# Side-chain swaps in a minibinder for a YDG domain

The target is a YDG domain-containing protein from Orbiliaceae.

Target sequence: MSDNRVTGLTVKYGREHEDGAVQCMNGGSADINHGQKGEYVFIHADRDPHGRGITDVRLLITDEDYGSGDLAKGAGGKYRYLICSEEISNGYITDVALYRGHLDSAPYGWKRAYHPDVSADINYGRGGDYLYFIYKGDLGPRQHR

Starting binder: QTKEERIKQLEKTIKILERILERLKKDGDFFFGDDKSNNSIEWIFFQVLIAKRKLEKELKKLQ

This is the structural model for those sequences.
């Protein structure tokens, strides 16, 4: 049974990449660097209903530059990356969004990509509102089906 | 196990993890956030990095 599974996340730079990017659920900017002075940064979800889907996402916040995919490009401070898992024991991810807010929480039913030792806040350590990459796993059709 | 024995064990283990991370960086050809990225290699790298950080925190507490 196919679904609209996400197979990876691609980071694109430049204003022209807002179209098709992961959007903010609650109406804010899709630009990860919004308010941070730097390049425009957008996340794009790669999708293939028959591909190897991802099942989890983590946030890496680090002093080391790994050469591509930095969510904070041009904004200074630490580097930030999204790391995808294909671990089969979790459901496939089919829905992704950004979430901006004043609370250290995500909407009911959604998970936050998080750094296990630091934070889920992509803006951690650089000010501004909380910014989360949120996702939910589609475990397939409801079991009563 | 004495405190000093634990410190030496942690130092040895951390050095092993550092070598693994260096090998993954050198031979793994990371492209985080790229359409050609290898999720499995990047996930393994991330897990080793987190494990190393955990041991480094324990070592700091012992010193």
């Amino acid at each position: 049974m196919s679904d609209n599974r996400v197979t990876g996340l691609t980071v694109k730079y430049g204003r022209e990449h807002e179209d098709g990017a992961v959007q903010c659920m609650n109406g804010g900017s899709a630009d990860i660097n919004h308010g941070q002075k730097g390049e425009y940064v957008f996340i794009h979800a790669d999708r293939d209903p028959h591909g190897r889907g991802i099942t989890d996402v983590r946030l890496l916040i680090t002093d080391e530059d790994y050469g591509s995919g930095d969510l904070a490009k041009g904004a200074g401070g630490k580097y930030r990356y999204l790391i995808c898992s294909e671990e089969i024991s979790n459901g496939y991810i089919t829905d992704v969004a950004l979430y901006r807010g004043h609370l250290d929480s995500a909407p009911y039913g959604w998970k936050r990509a998080y750094h296990p030792d630091v934070s889920a806040d992509i803006n951690y350590g650089r000010g501004g509102d909380y910014l989360y990459f949120i996702y939910k796993g589609d475990l397939g059709p409801r079991q009563h089906r | 196990q004495t405190k000093e024995e634990r410190i030496k064990q942690l130092e040895k283990t951390i050095k092993i993890l550092e070598r693994i991370l260096e090998r993954l960086k050198k031979d793994g050809d990371f492209f985080f956030g790229d359409d050609k990225s290898n999720n499995s290699i990047e996930w393994i790298f991330f897990q080793v990095l987190i494990a190393k950080r955990k041991l480094e925190k324990e070592l700091k507490k012992l010193q």

All structures and binding changes described here are computed predictions, not measurements.

## 1. Glu56Lys

For Glu56Lys, predicted binding is level with that of the current lead, the starting binder. Position 56 in the binder's second helix makes no steady target contact with either side chain, which probably explains why reversing its charge matters so little.

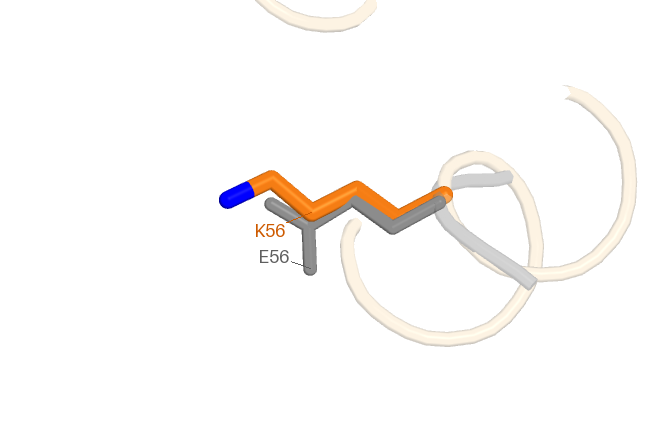
Glu56Lys has no target residue near enough to draw; close-ups show old side chains in gray, new ones in orange and target residues in blue. Dashes in these pictures mark polar contacts in a single prediction; some don't hold up in repeat predictions, and the text doesn't count them.

## 2. Asp34Met + Phe46Trp

This mutant is expected to bind far less tightly than the current lead. Asp34, in the binder's loop, only grazes target Leu9 and Thr10, whereas Phe46, in the second helix, rests against target Arg58, Leu60, Ile83 and Pro116. The mutant has no reliably modelled position on the target. Tryptophan may be too bulky for this site, but the two effects cannot be separated.

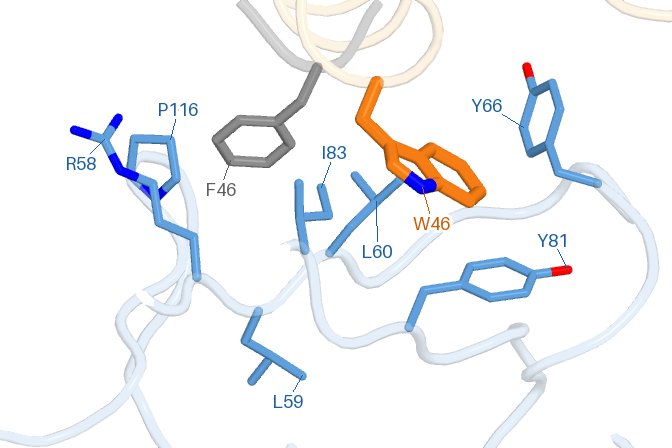
Phe46Trp with target Arg58, Leu60, Ile83 and Pro116.

## 3. Phe30Ile + Asn39Lys

The predicted binding of this pair is judged better, and it becomes the current lead. In the binder's loop, Ile30 brushes target Tyr66 and Ser68, where Phe30 had no steady contact. In the second helix, Lys39 keeps asparagine's hydrogen bond to the target Thr7 backbone and loses the one to Glu86, but now lies against Ile54 and Cys84 as well as Glu86. A longer, positive side chain plausibly suits this partly nonpolar, partly acidic patch, although either swap could supply the gain.

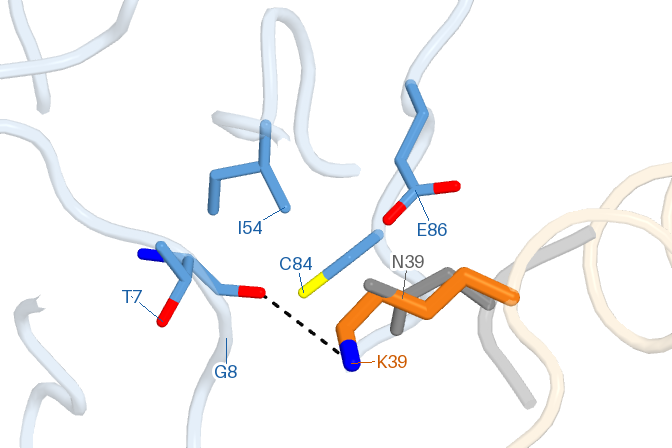
Asn39Lys with target Thr7, Ile54, Cys84 and Glu86.

## 4. Phe46Tyr

Relative to the current lead, Phe46Tyr is predicted to bind far worse. One added hydroxyl leaves the binder without a dependable placement. The site formed by target Arg58, Leu60, Ile83 and Pro116 apparently lacks either room or a hydrogen-bonding partner for it.

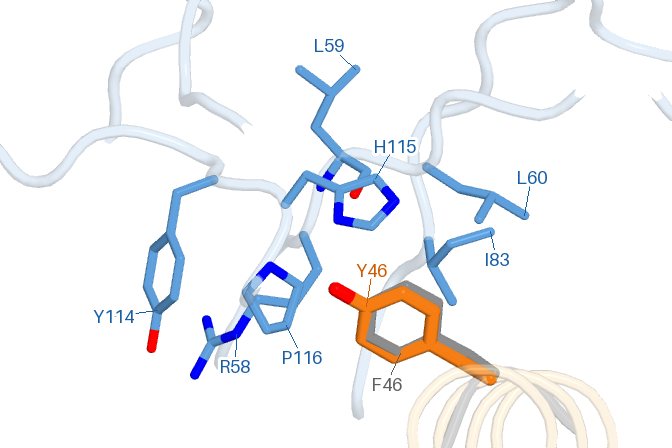
Phe46Tyr, laid onto the earlier pose, with target Arg58, Leu60, Ile83 and Pro116.

## 5. Phe31Ser

Phe31Ser ranks about equal to the current lead in predicted binding and is not kept. This loop position trades a glancing contact with target Ser68 for a hydrogen bond. Meanwhile, binder Asp35 approaches the like-charged target Asp46, and three links disappear: binder Phe32 to target Gly69, Lys39 to Thr7, and Lys57 to Asp117. The ring at 31 seems dispensable in this setting.

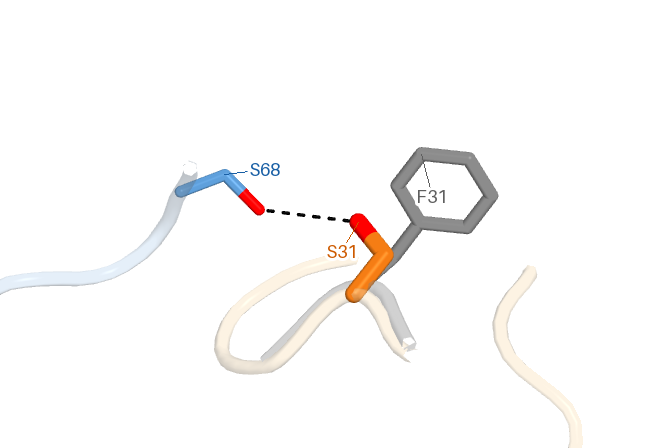
Phe31Ser with target Ser68.

## 6. Lys39Met

The binder bearing Lys39Met is expected to hold the target less well than the current lead. Methionine still touches target Ile54, Cys84 and Glu86, but the hydrogen bond to Thr7 goes, as does one from binder Arg53 to the target Ile61 backbone. Since Phe31Ser loses the Thr7 bond at no net cost, the missing positive charge near Glu86 may matter more.

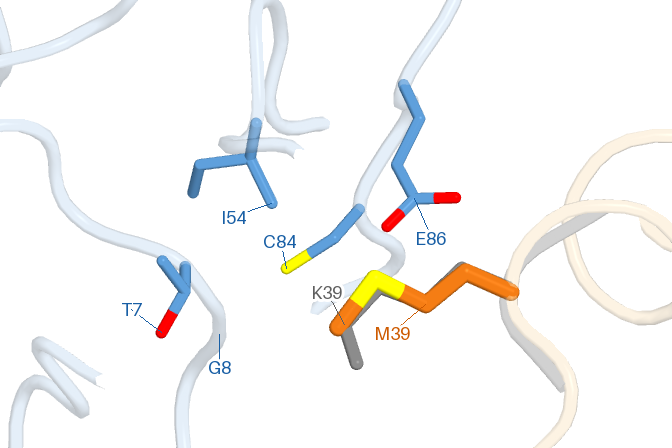
Lys39Met with target Thr7, Ile54, Cys84 and Glu86.

## 7. Phe32Leu + Phe46Asp

Here the predicted result is a large loss against the current lead. The loop's Phe32 normally lies against target Tyr66, Tyr81 and Ile83, with backbone hydrogen bonds to Ser68 and Gly69. With both rings replaced, no trustworthy complex emerges. Burying aspartate in the largely nonpolar site of Phe46 is a likely penalty, though the pair does not isolate it.

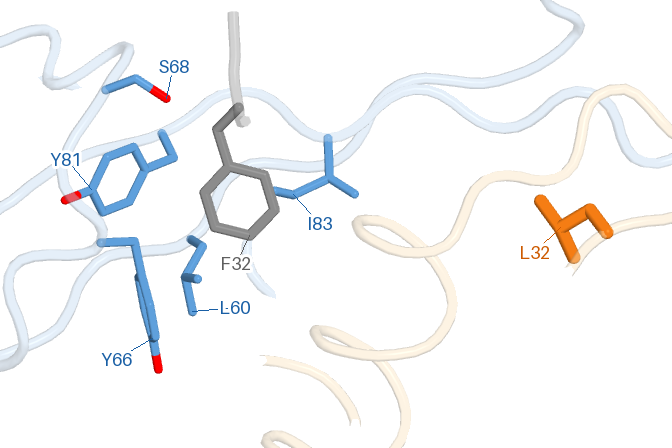
Phe32Leu, laid onto the earlier pose, with target Tyr66, Tyr81 and Ile83.

## 8. Phe31Gln + Phe32Met

This mutant is expected to bind less tightly than the current lead. Gln31 skims target Tyr66, Gly67 and Ser68. Met32 retains the ring's packing partners, adds target Leu60, and exchanges the backbone bond to Ser68 for one to Tyr66. These contacts do not explain the loss; perhaps flexible chains cover the aromatic patch less well than a ring.

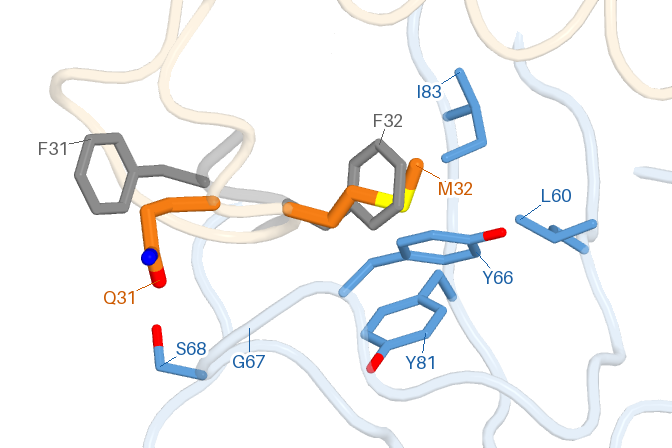
Phe31Gln + Phe32Met with target Leu60, Tyr66, Ser68, Tyr81 and Ile83.

## 9. Arg53Thr

The computed binding of Arg53Thr is judged about equivalent, so the current lead stands. From the second helix, Arg53 hydrogen-bonds to target Thr62, His115 and the Ile61 backbone, while threonine makes no steady contact. Binder Lys39 also leaves target Cys84, and binder Lys57 loses its salt bridge to Asp117. Such polar links may gain little over contact with water.

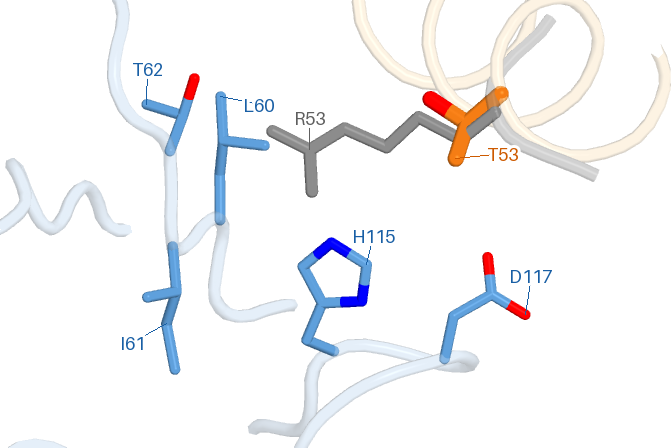
Arg53Thr with target Ile61, Thr62 and His115.

## 10. Asp35Gly

Relative to the current lead, Asp35Gly is predicted to bind better, and it is carried forward. The loop's aspartate only grazes target Thr10 and Asp46. Glycine instead uses its backbone to hydrogen-bond with Thr10 and the Leu9 backbone. Removing the side chain likely lets the loop settle against this target strand, and also takes a negative charge away from Asp46.

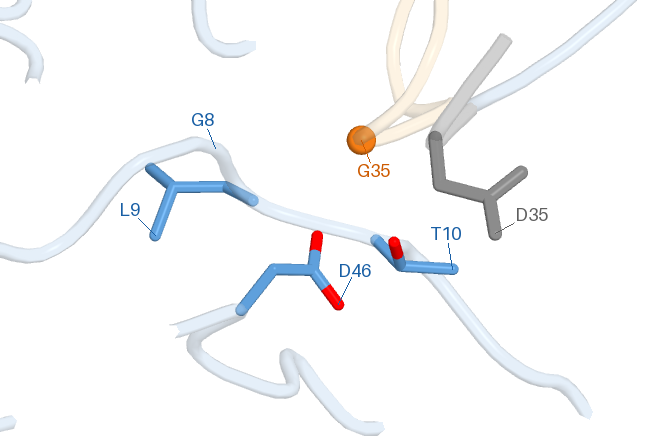
Asp35Gly with target Leu9, Thr10 and Asp46.

## 11. Leu49Met

Leu49Met ranks below the current lead in predicted binding. Both side chains reach target Leu60 from the second helix. Binder Phe32 gains contact with Leu60, while binder Arg53 shifts toward Asp117 and loses its bonds to Ile61 and His115. Arg53 has already appeared dispensable, so a poorer fit than branched leucine provides is the likelier cause.

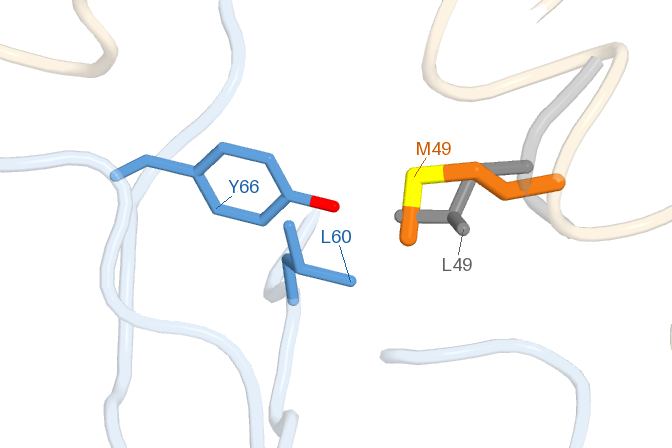
Leu49Met with target Leu60 and Tyr66.

## 12. Lys54Arg

The binder bearing Lys54Arg is expected to hold the target better and becomes the current lead. Lysine at this second-helix position has no steady contact, but arginine lies against target Asp117 and forms a salt bridge with it. Its reach and broad charged tip probably make the difference, even as binder Arg53 loses its bond to target His115.

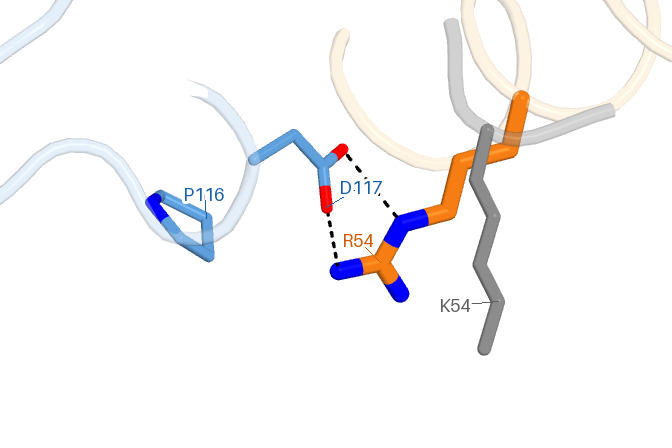
Lys54Arg with target Pro116 and Asp117.

## 13. Leu49Thr

For Leu49Thr, the prediction is a large loss against the current lead. Leu49 now contacts both target Leu60 and Tyr66, and with threonine the binder cannot be placed with confidence. Threonine is shorter, more polar and less favorable in a helix. Together with the methionine result, this suggests that both shape and nonpolar character matter here.

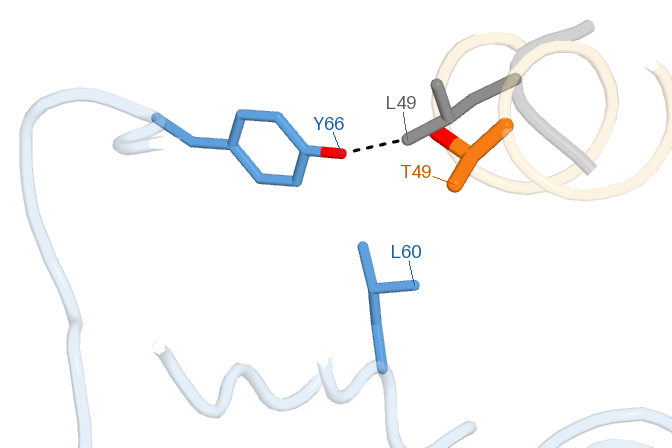
Leu49Thr with target Leu60 and Tyr66.

## 14. Phe32Leu

Phe32Leu is expected to bind about as well as the current lead and is not kept. Leu32 merely brushes target Ser68, but binder Phe31 takes over the patch of Tyr66, Tyr81 and Ile83. The hydrogen bonds from binder Gly33 to target Val11 and from Gly35 to Thr10 are lost, as is Lys39's contact with Cys84.

The neighboring ring apparently compensates, which Phe31Gln + Phe32Met cannot do. The result also points to Phe46Asp as the main liability in mutant 7, although that mutant comes from an earlier lead.

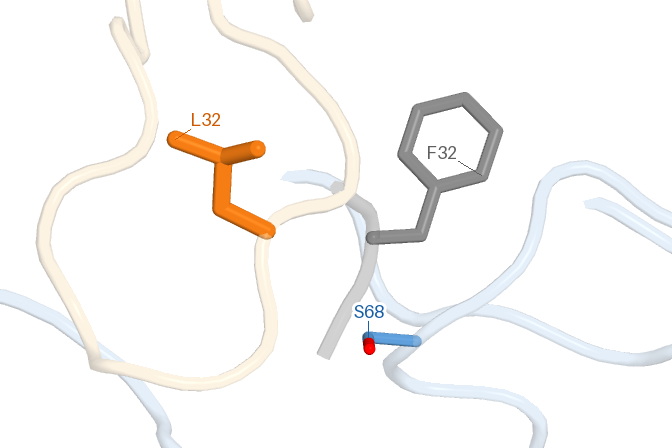
Phe32Leu, with the old binder laid onto the new pose, beside target Ser68.

## 15. Gly28Pro + Trp43Met

The predicted binding of this pair is judged far worse than the current lead's. Gly28, at the end of the first helix, has no steady target contact. Trp43, in the second, spans target Arg58, Ile83, Cys84 and Ser85 and hydrogen-bonds to Glu87. The mutant yields no convincing complex. Proline could distort the entry to the loop, methionine could underfill the tryptophan site, or both.

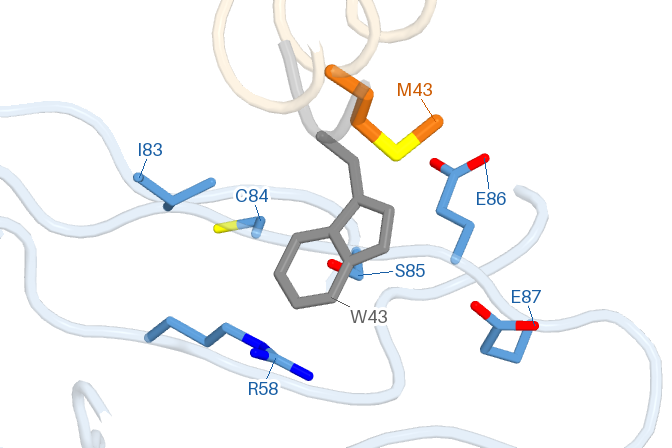
Trp43Met with target Arg58, Ile83, Cys84, Ser85 and Glu87.

## 16. Glu56Lys

Relative to the current lead, Glu56Lys is predicted to bind about the same and is set aside. Position 56 again has no steady target contact. Binder Arg53 gains contact with target His115 and a salt bridge to Asp117, without evident benefit.

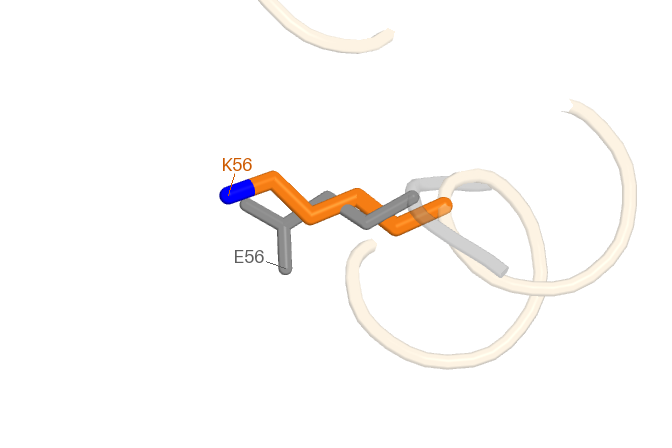
Glu56Lys, with no target residue near enough to draw.

## 17. Glu18Arg

Glu18Arg ranks about level with the current lead in predicted binding and is not adopted. Neither side chain at this first-helix position engages the target steadily, consistent with the small effect.

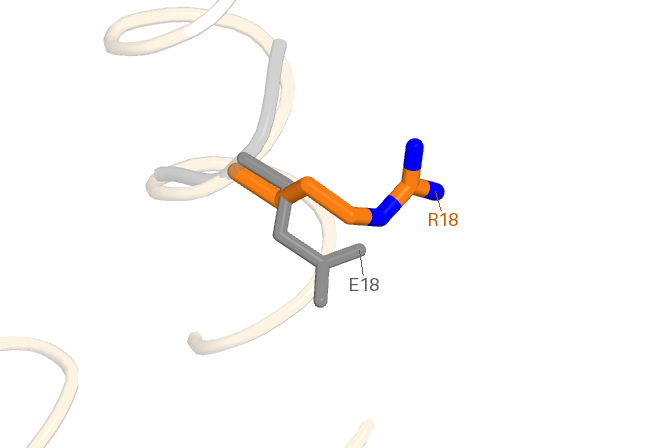
Glu18Arg, with no target residue near enough to draw.

## The resulting binder

The best design is mutant 12, which carries Phe30Ile + Asp35Gly + Asn39Lys + Lys54Arg. It is predicted to bind far better than the starting binder, with a confidently modelled interface.

Final binder: QTKEERIKQLEKTIKILERILERLKKDGDIFFGDGKSNKSIEWIFFQVLIAKRRLEKELKKLQ

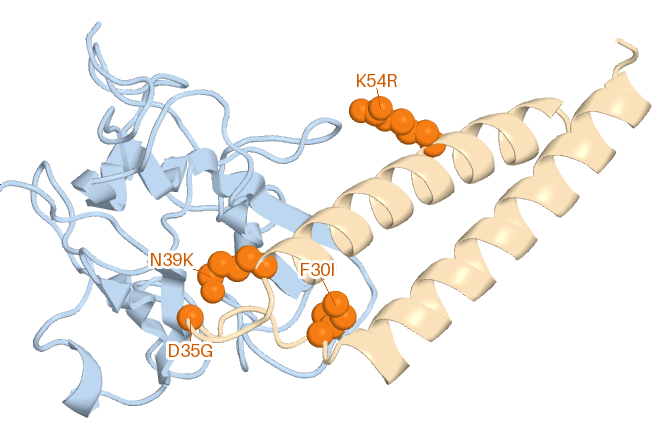
The final complex, with the target pale blue, the binder pale orange and the changed side chains as orange spheres.

## What the predictions favor

The predictions favor a nonpolar center on the binder's second helix: phenylalanine at 46, against target Arg58, Leu60, Ile83 and Pro116, and leucine at 49, against Leu60 and Tyr66. Binder Trp43 adds broad coverage, and Phe45 and Ile50 meet target Tyr66 and Pro116, though none of these three is varied alone.

In the binder's loop, they favor an aromatic ring at 32, or else 31, over target Tyr66, Tyr81 and Ile83. Glycine at 35 joins Gly33 in bonding to the target strand from Leu9 to Val11.

Around this center, positive side chains suit the target's acidic residues: Lys39 near Glu86 and Arg54 at Asp117. Binder Lys25 and Arg53 also form salt bridges with target Glu64, although Arg53 appears replaceable.

The changes to avoid are larger or more polar residues at binder position 46, methionine or threonine at 49, methionine in place of Lys39, and probably the loss of both rings at 31 and 32. Reversing the charge at 18 or 56 offers no predicted benefit.